Sequence variants of a minibinder against LolA

The target is the outer membrane lipoprotein carrier protein LolA, from Spirochaetales.

Target sequence: MTFILLLLLAGLYTVAAQETAEKYFDRISEYYGSVNDYEGDLVISRGDLEQKARVSYKNPNMLRLDFTSPEGQVLVVNNEKLELYLPVYRVSFIQPIGNHSDTALANMANAQGLKLMKQNYSIGYVSGPAPVPLESGSEEIVTKLKLHWRSSSEGFRELTMSIGDNNLIRRIEGLTTGMEKIDFDFINLEINKGIPDARFDYKSPPEGNTIENFLFEPES

Starting binder sequence: MIVFLSKFKYIFQLKDLLDKIREDFKKNGKDPNDVSAIVKEFEKKFGDLKKDFEKFLKYQAKE

Modelled complex:
Amino acid sequence: MTFILLLLLAGLYTVAAQETAEKYFDRISEYYGSVNDYEGDLVISRGDLEQKARVSYKNPNMLRLDFTSPEGQVLVVNNEKLELYLPVYRVSFIQPIGNHSDTALANMANAQGLKLMKQNYSIGYVSGPAPVPLESGSEEIVTKLKLHWRSSSEGFRELTMSIGDNNLIRRIEGLTTGMEKIDFDFINLEINKGIPDARFDYKSPPEGNTIENFLFEPES
Amino acid sequence: MIVFLSKFKYIFQLKDLLDKIREDFKKNGKDPNDVSAIVKEFEKKFGDLKKDFEKFLKYQAKE
């Protein structure tokens, strides 16, 4: 009796303990709501090309990438602008951000972005909720989610999201609408360090060319 | 985060377009290290289509 009951309870517990992919994603999104800032390493891969940066994020919408490869490349988003500096061409791309909160940039890199992602993608597990190695031979254990585009309005039609046991996104593998693969690896992230706003101030070298309003025209 | 990550495709496409102009400089006997001239050519092409940047990128992708 007792042994059979324990086996039955274990079976029921296993079925009842399984989270749907959407419920798991909600829990991760809620966790990101507690993340005021983070800092770490970001590796961005497109085919055989690889870029490496130090990433800094601060809620609600501040981001900075200091690239070590290509050296001197900087991407910054703050309350005034998005700026991308390409040192190989000595050119800055600047998108001024108006005082209005309705721009797409205002929802970047935060829990609201994850919530919007759920609205635009169906969410499932790759092979179930059980943690798996990040990749063959890896000692890192992750939960893998597969996201499929609900409509044609997003830049990625598919995403595979690998989430560590620390509830942080470790890898995002994206397939663009143009069928190009772009992968993002977040490595050694440290959260809630009290990053000052001044970290997100940036000026590109003054001798370079500047191209403004490359994403959208601001409202006058 | 993911909305921001979708903007990375545009960032890569900006670099690809500059690289394409550099290659056209090589083909036409222009100096591929004259980055100021490459950027000015980019501005000329982008200025003509800046209101429709997504359309411009789709046109380039067909080639």

Every structure and every effect on binding here comes from a computational prediction, not a measurement.

Against the target, L18F+V39F makes for an essentially unchanged binder in the prediction. The binder's Phe18 keeps leucine's contacts with target Tyr89 and Phe93 and adds Val91, while Phe39 meets the same residues as valine did. Both sites seem to accept a larger hydrophobic side chain without rewarding it. The starting sequence remains the template, the best design so far on which each mutant is built.

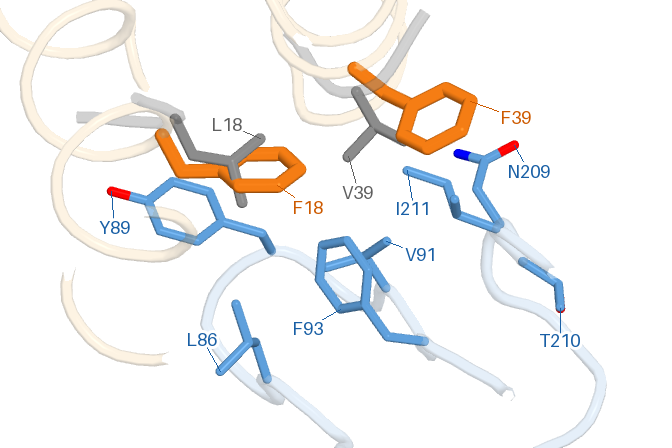
L18F and V39F near target Tyr89, Val91, Phe93 and Ile211, with old side chains gray, new ones orange and target residues blue. Each close-up shows one of several predicted models, with close polar atoms joined by dashes; the text counts only contacts that most of the models share.

Here is the call for V3W+R22W: predicted binding is sharply down. Binder Val3 only grazes target Ala104, whereas tryptophan rests against Leu82, Ala104 and Leu105. Farther along the binder's first helix, Trp22 all but loses the contact that arginine makes with target Tyr89. That loss may outweigh the added packing, though the two effects cannot be separated.

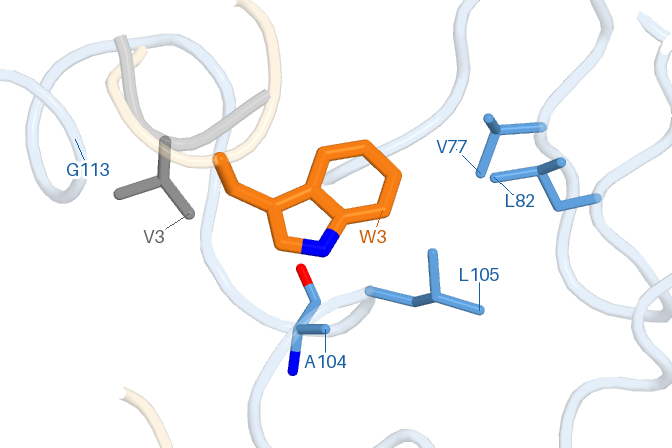
V3W near target Leu82, Ala104 and Leu105.

Computed against the template, L18Y+R22V comes out negative for binding. Both new side chains still touch target Tyr89, but binder position 18 loses target Phe93. The binder's Val35 and Ile38 also leave Tyr89, and its Asp19 loses a backbone hydrogen bond there, suggesting a looser fit around that ring.

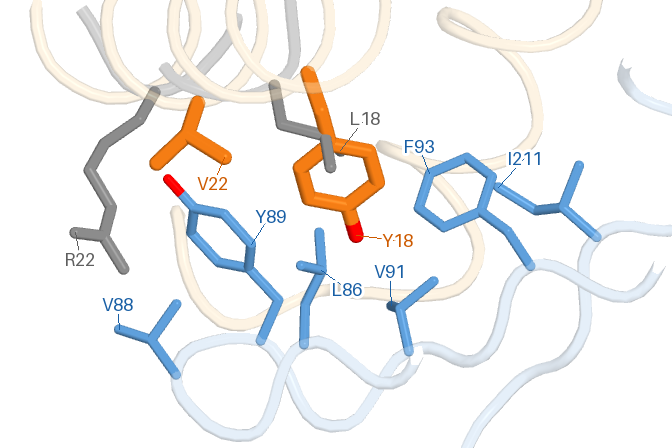
L18Y and R22V near target Tyr89, Val91 and Phe93.

Next to the template, the F8H+L14K mutant is predicted to bind worse. Binder Phe8 sits among target Ile44, Leu65, Leu75 and Phe184, while the smaller, more polar histidine reaches only Ile182. Binder Lys14 keeps leucine's contacts with target Phe93 and Phe214 but brings a charge to them. Both mutations plausibly put too much polarity against an oily surface.

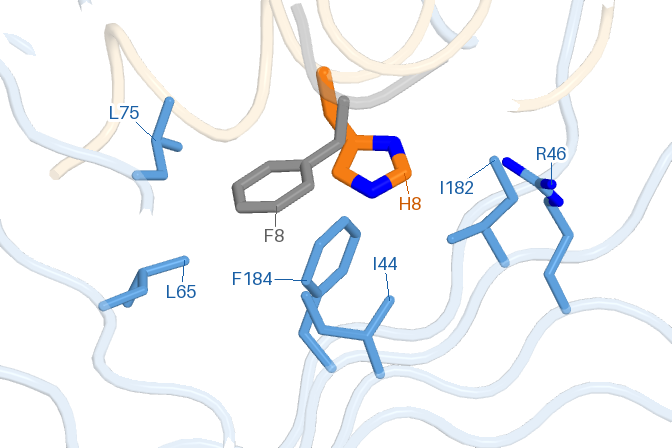
F8H among target Ile44, Leu65, Leu75, Ile182 and Phe184.

With L5K+E63Q introduced, the binder's predicted affinity rises. Binder Leu5 packs against target Ile172 and Phe184, but lysine only brushes Ala104, and the binder's position 63 has no stable contact before or after. The pose shifts: binder Phe8 trades target Ile44 for Ala104, and binder Phe12 gains target Leu65 and a backbone hydrogen bond to Arg46. The mutated residues' own contacts do not explain the gain. This mutant becomes the template.

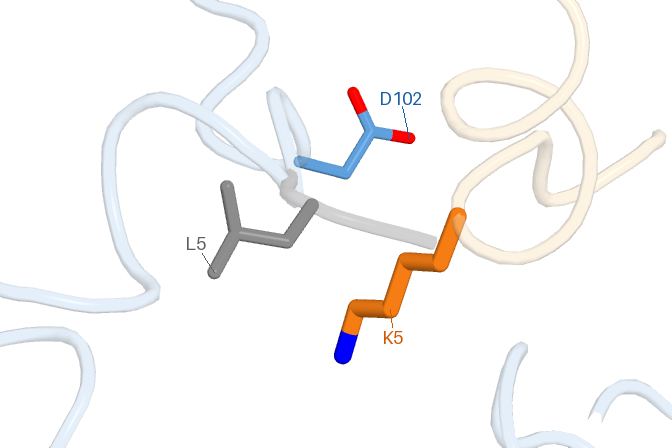
L5K near target Asp102, with the old binder laid onto the new pose.

S6T+L18E makes for a far worse binder in the model. In the template, binder Ser6 lies at the fringe of the interface, while Leu18 rests on target Tyr89 and Phe93. The mutant cannot be placed reliably, so its contacts are unknown. A negative charge against those aromatic rings is a likelier cause than the mild change to threonine.

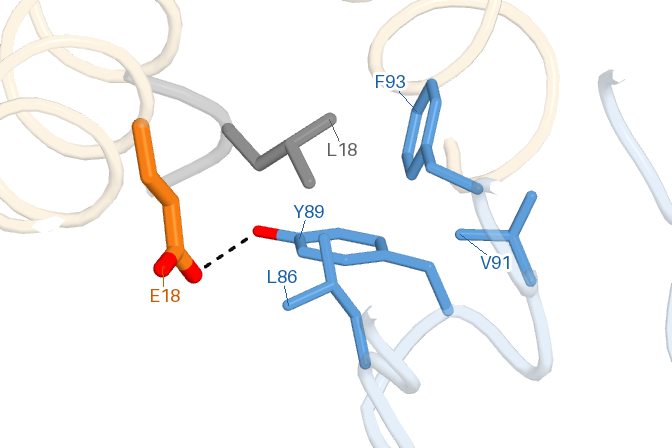
L18E near target Leu86, Tyr89, Val91 and Phe93.

The computed call for F8M+V35H is that binding is down. In a shifted pose, binder Met8 keeps target Leu215 and gains Leu105, but gives up phenylalanine's contacts with Leu82, Thr103 and Ala104. On the binder's second helix, His35 stays against target Tyr89 and adds a hydrogen bond to the Val88 backbone. Thinner packing at position 8 may cost more than that bond returns.

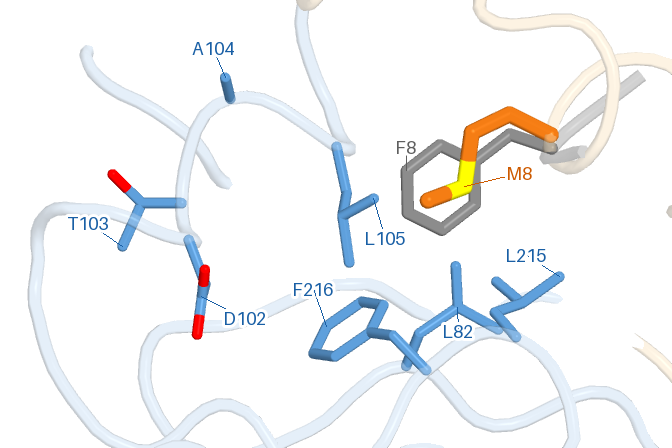
F8M near target Leu82, Ala104, Leu105 and Leu215.

Compared with the template, L14V+R22V is computed to be strongly negative for binding. Binder Val14 still touches target Leu84 and Phe93 but, unlike leucine, misses Phe214. Binder Val22 stays on target Tyr89, yet the pose moves and the binder's Leu18 and Asp19 lose their backbone hydrogen bonds to that tyrosine. Valine's short reach and modest taste for helices could both contribute.

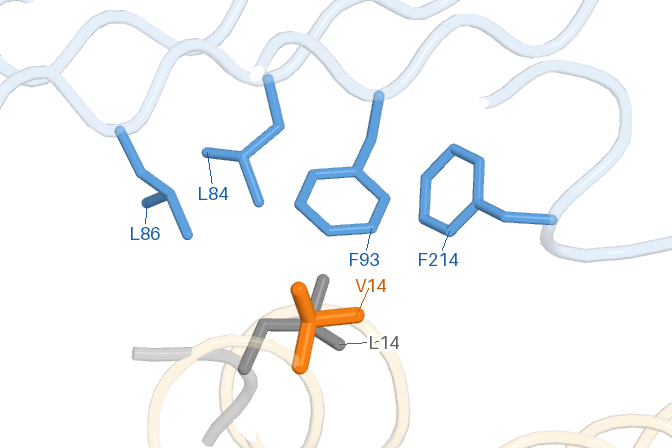
L14V near target Leu84, Phe93 and Phe214.

Next to the template, the L14A+F46W mutant is expected to bind worse. Alanine at binder position 14 keeps target Phe93 but loses Leu84 and Phe214, and the pose shifts. Binder Trp46 preserves the packing against target Phe214 and adds a hydrogen bond to its backbone, apparently too little to make up for the missing leucine.

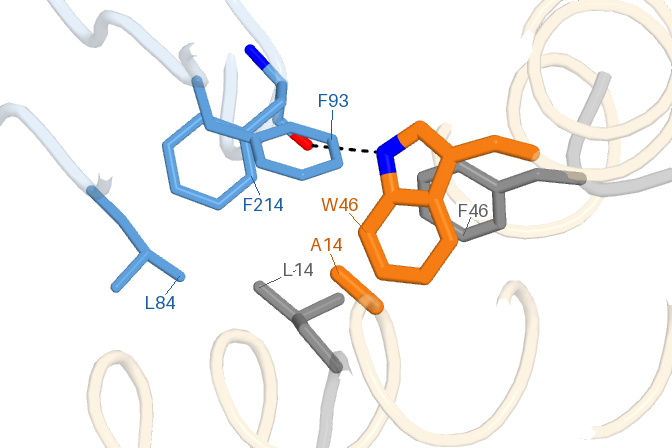
L14A and F46W near target Leu84, Phe93 and Phe214.

With F8I+K51N introduced, the modelled affinity rises. Binder Ile8 settles against target Leu105 and Phe156, in place of phenylalanine's Leu82, Thr103, Ala104 and Leu215, and binder Ile11 picks up Leu215. Binder Asn51 gives up lysine's salt bridge with target Glu217 and its hydrogen bond to the Asn213 backbone. Rearranged hydrophobic packing may account for the gain, but neither mutation is tested alone. Both carry forward into the template.

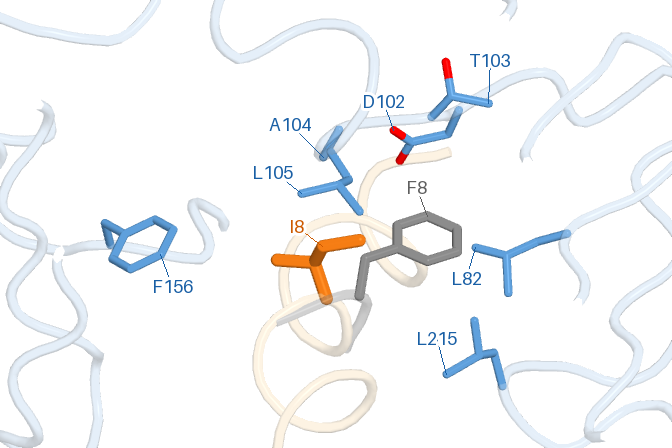
F8I near target Ala104, Leu105, Phe156 and Leu215.

Against the target, M1N+K7V makes for a worse predicted binder. Binder Asn1 retains little of methionine's contact with target Asp102. Binder Val7 meets target Leu82 and Leu105 but drops lysine's packing and hydrogen bond with Leu215. As the pose shifts, binder Ile8 gains target Ile44 and Phe184, while binder Phe4 leaves Thr103 and Phe216. These mixed changes point to no single cause.

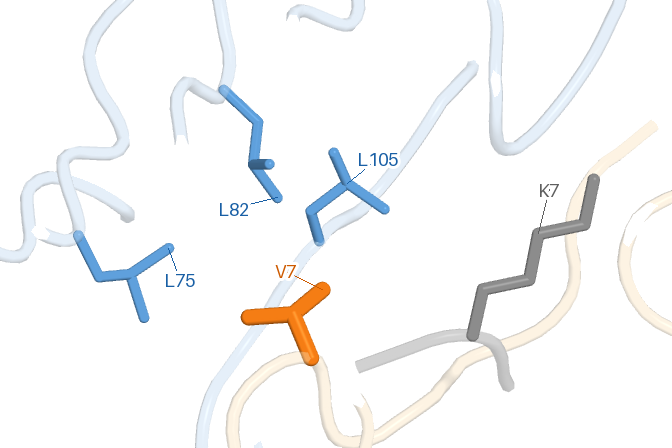
K7V near target Leu75, Leu82 and Leu105, with the old binder laid onto the new pose.

Here is the call for K5L+K7L: predicted binding is up. Restoring binder Leu5 exchanges a salt bridge with target Glu154 for a hydrophobic cluster of Phe156, Leu159, Ile172 and Phe184. Binder position 7 moves from target Leu215 to Leu75, and in the shifted pose binder Met1 forms a backbone hydrogen bond with target Met108. Leucine suits these oily surroundings, but since L5K was part of an earlier gain, its value probably depends on its neighbours and the pose. This mutant is the new template.

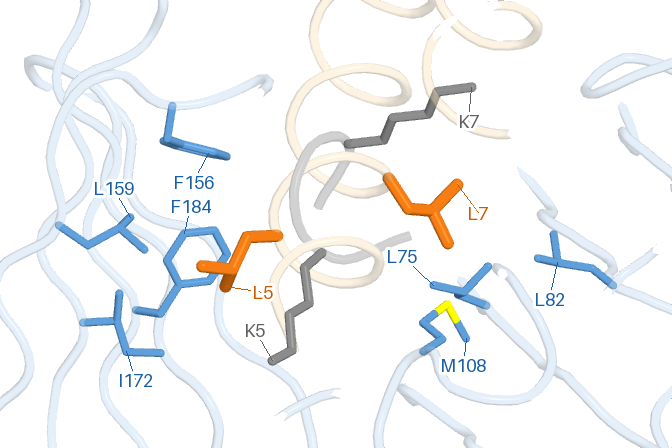
K5L and K7L near target Leu75, Phe156, Leu159, Ile172 and Phe184, with the old binder laid onto the new pose.

Computed against the template, D16H+D19F is flat for binding. Binder His16 loses aspartate's salt bridge with target Arg46, and binder Phe19 keeps only the backbone hydrogen bond to target Tyr89. Either these acidic side chains add little, or a new hydrogen bond from binder Lys15 to target Gln51 compensates. The template stays as it is.

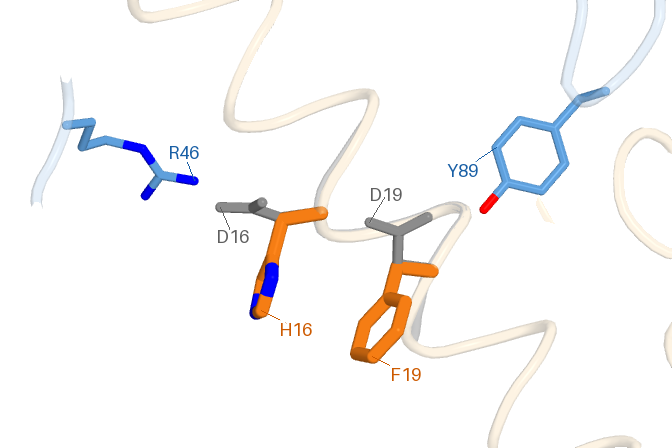
D16H and D19F near target Arg46 and Tyr89.

Next to the template, the V35H+Y59K mutant is predicted to bind about equally well. Binder His35 keeps valine's contacts and again hydrogen bonds to the backbone of target Val88. Binder Lys59 bonds to target Ser153 instead of Glu154, which also loses its bond from binder Gln60. The polar exchanges appear to balance, and neither mutation is kept.

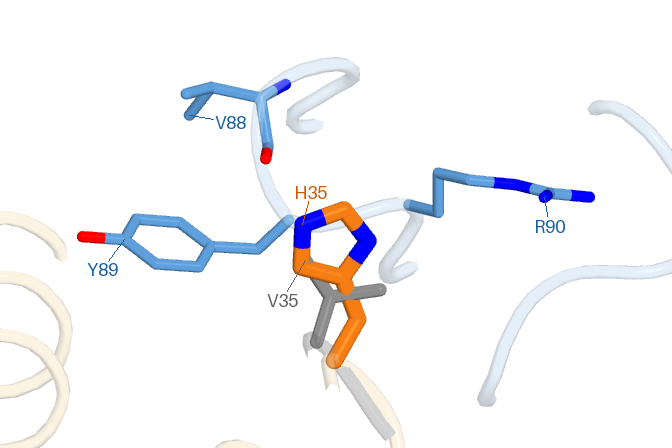
V35H near target Val88, Tyr89 and Arg90.

With V3A+K9T introduced, the computed affinity holds steady. Binder Ala3 keeps target Ala104 but loses Met108. Binder Thr9 keeps target Ile182 but loses Thr176 and a hydrogen bond to the Gly155 backbone. Those contacts seem dispensable, though trimming them brings no benefit, so the template is unchanged.

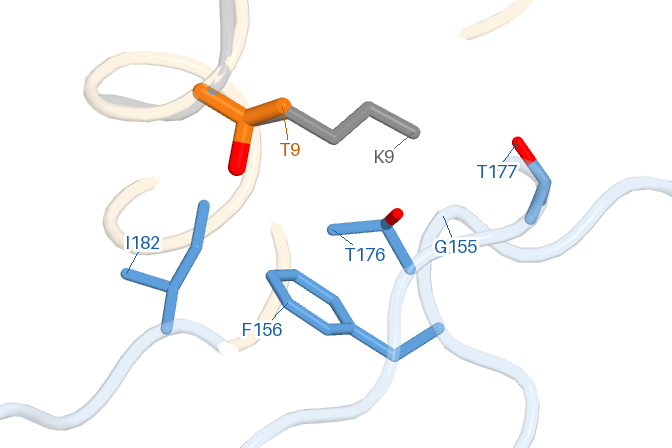
K9T near target Gly155, Thr176 and Ile182.

The best design overall is the K5L+K7L mutant, which differs from the start by K7L+F8I+K51N+E63Q. Its interface is modelled with confidence, and it is predicted to bind far better than the starting binder.

Final sequence: MIVFLSLIKYIFQLKDLLDKIREDFKKNGKDPNDVSAIVKEFEKKFGDLKNDFEKFLKYQAKQ

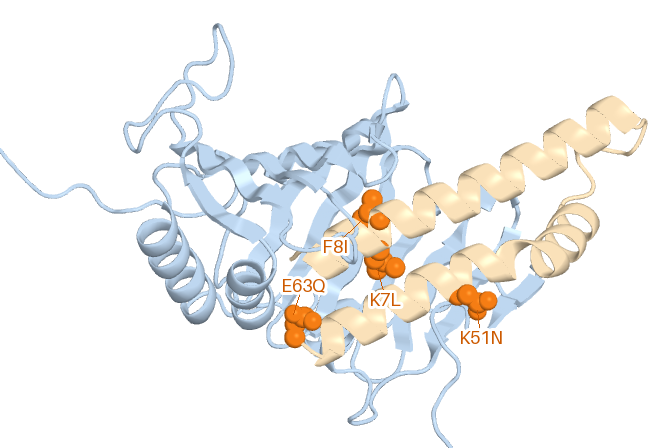
The final complex, with the target pale blue, the binder pale orange and side chains that differ from the start as orange spheres.

Against this LolA, the predictions favor a long hydrophobic face on the binder's first helix. Binder Met1, Ile2, Phe4, Leu5, Leu7, Ile8, Ile11 and Phe12 cover a surface that includes target Ile44, Leu75, Met117, Phe156, Ile172 and Phe184. Leucines at positions 5 and 7 with isoleucine at 8 are the best combination tried, while mutants carrying Val7, His8 or Met8 fare worse. Changes here often move the pose, so these positions are best judged together.

The predictions also favor a close fit around target Tyr89, Phe93 and Phe214. On the binder, that means leucine at 14, leucine or phenylalanine at 18 and arginine at 22, backed by hydrophobic Val39, Phe42 and Phe46 on the second helix. Every mutant that shortens or charges Leu14, puts tyrosine or glutamate at 18, or replaces Arg22 is predicted to bind worse, so these are the changes to avoid, bearing in mind that each comes paired with another. Binder positions 9, 16, 19 and 59 look more forgiving, and the predictions give little reason to trade hydrophobic packing for an extra hydrogen bond or salt bridge.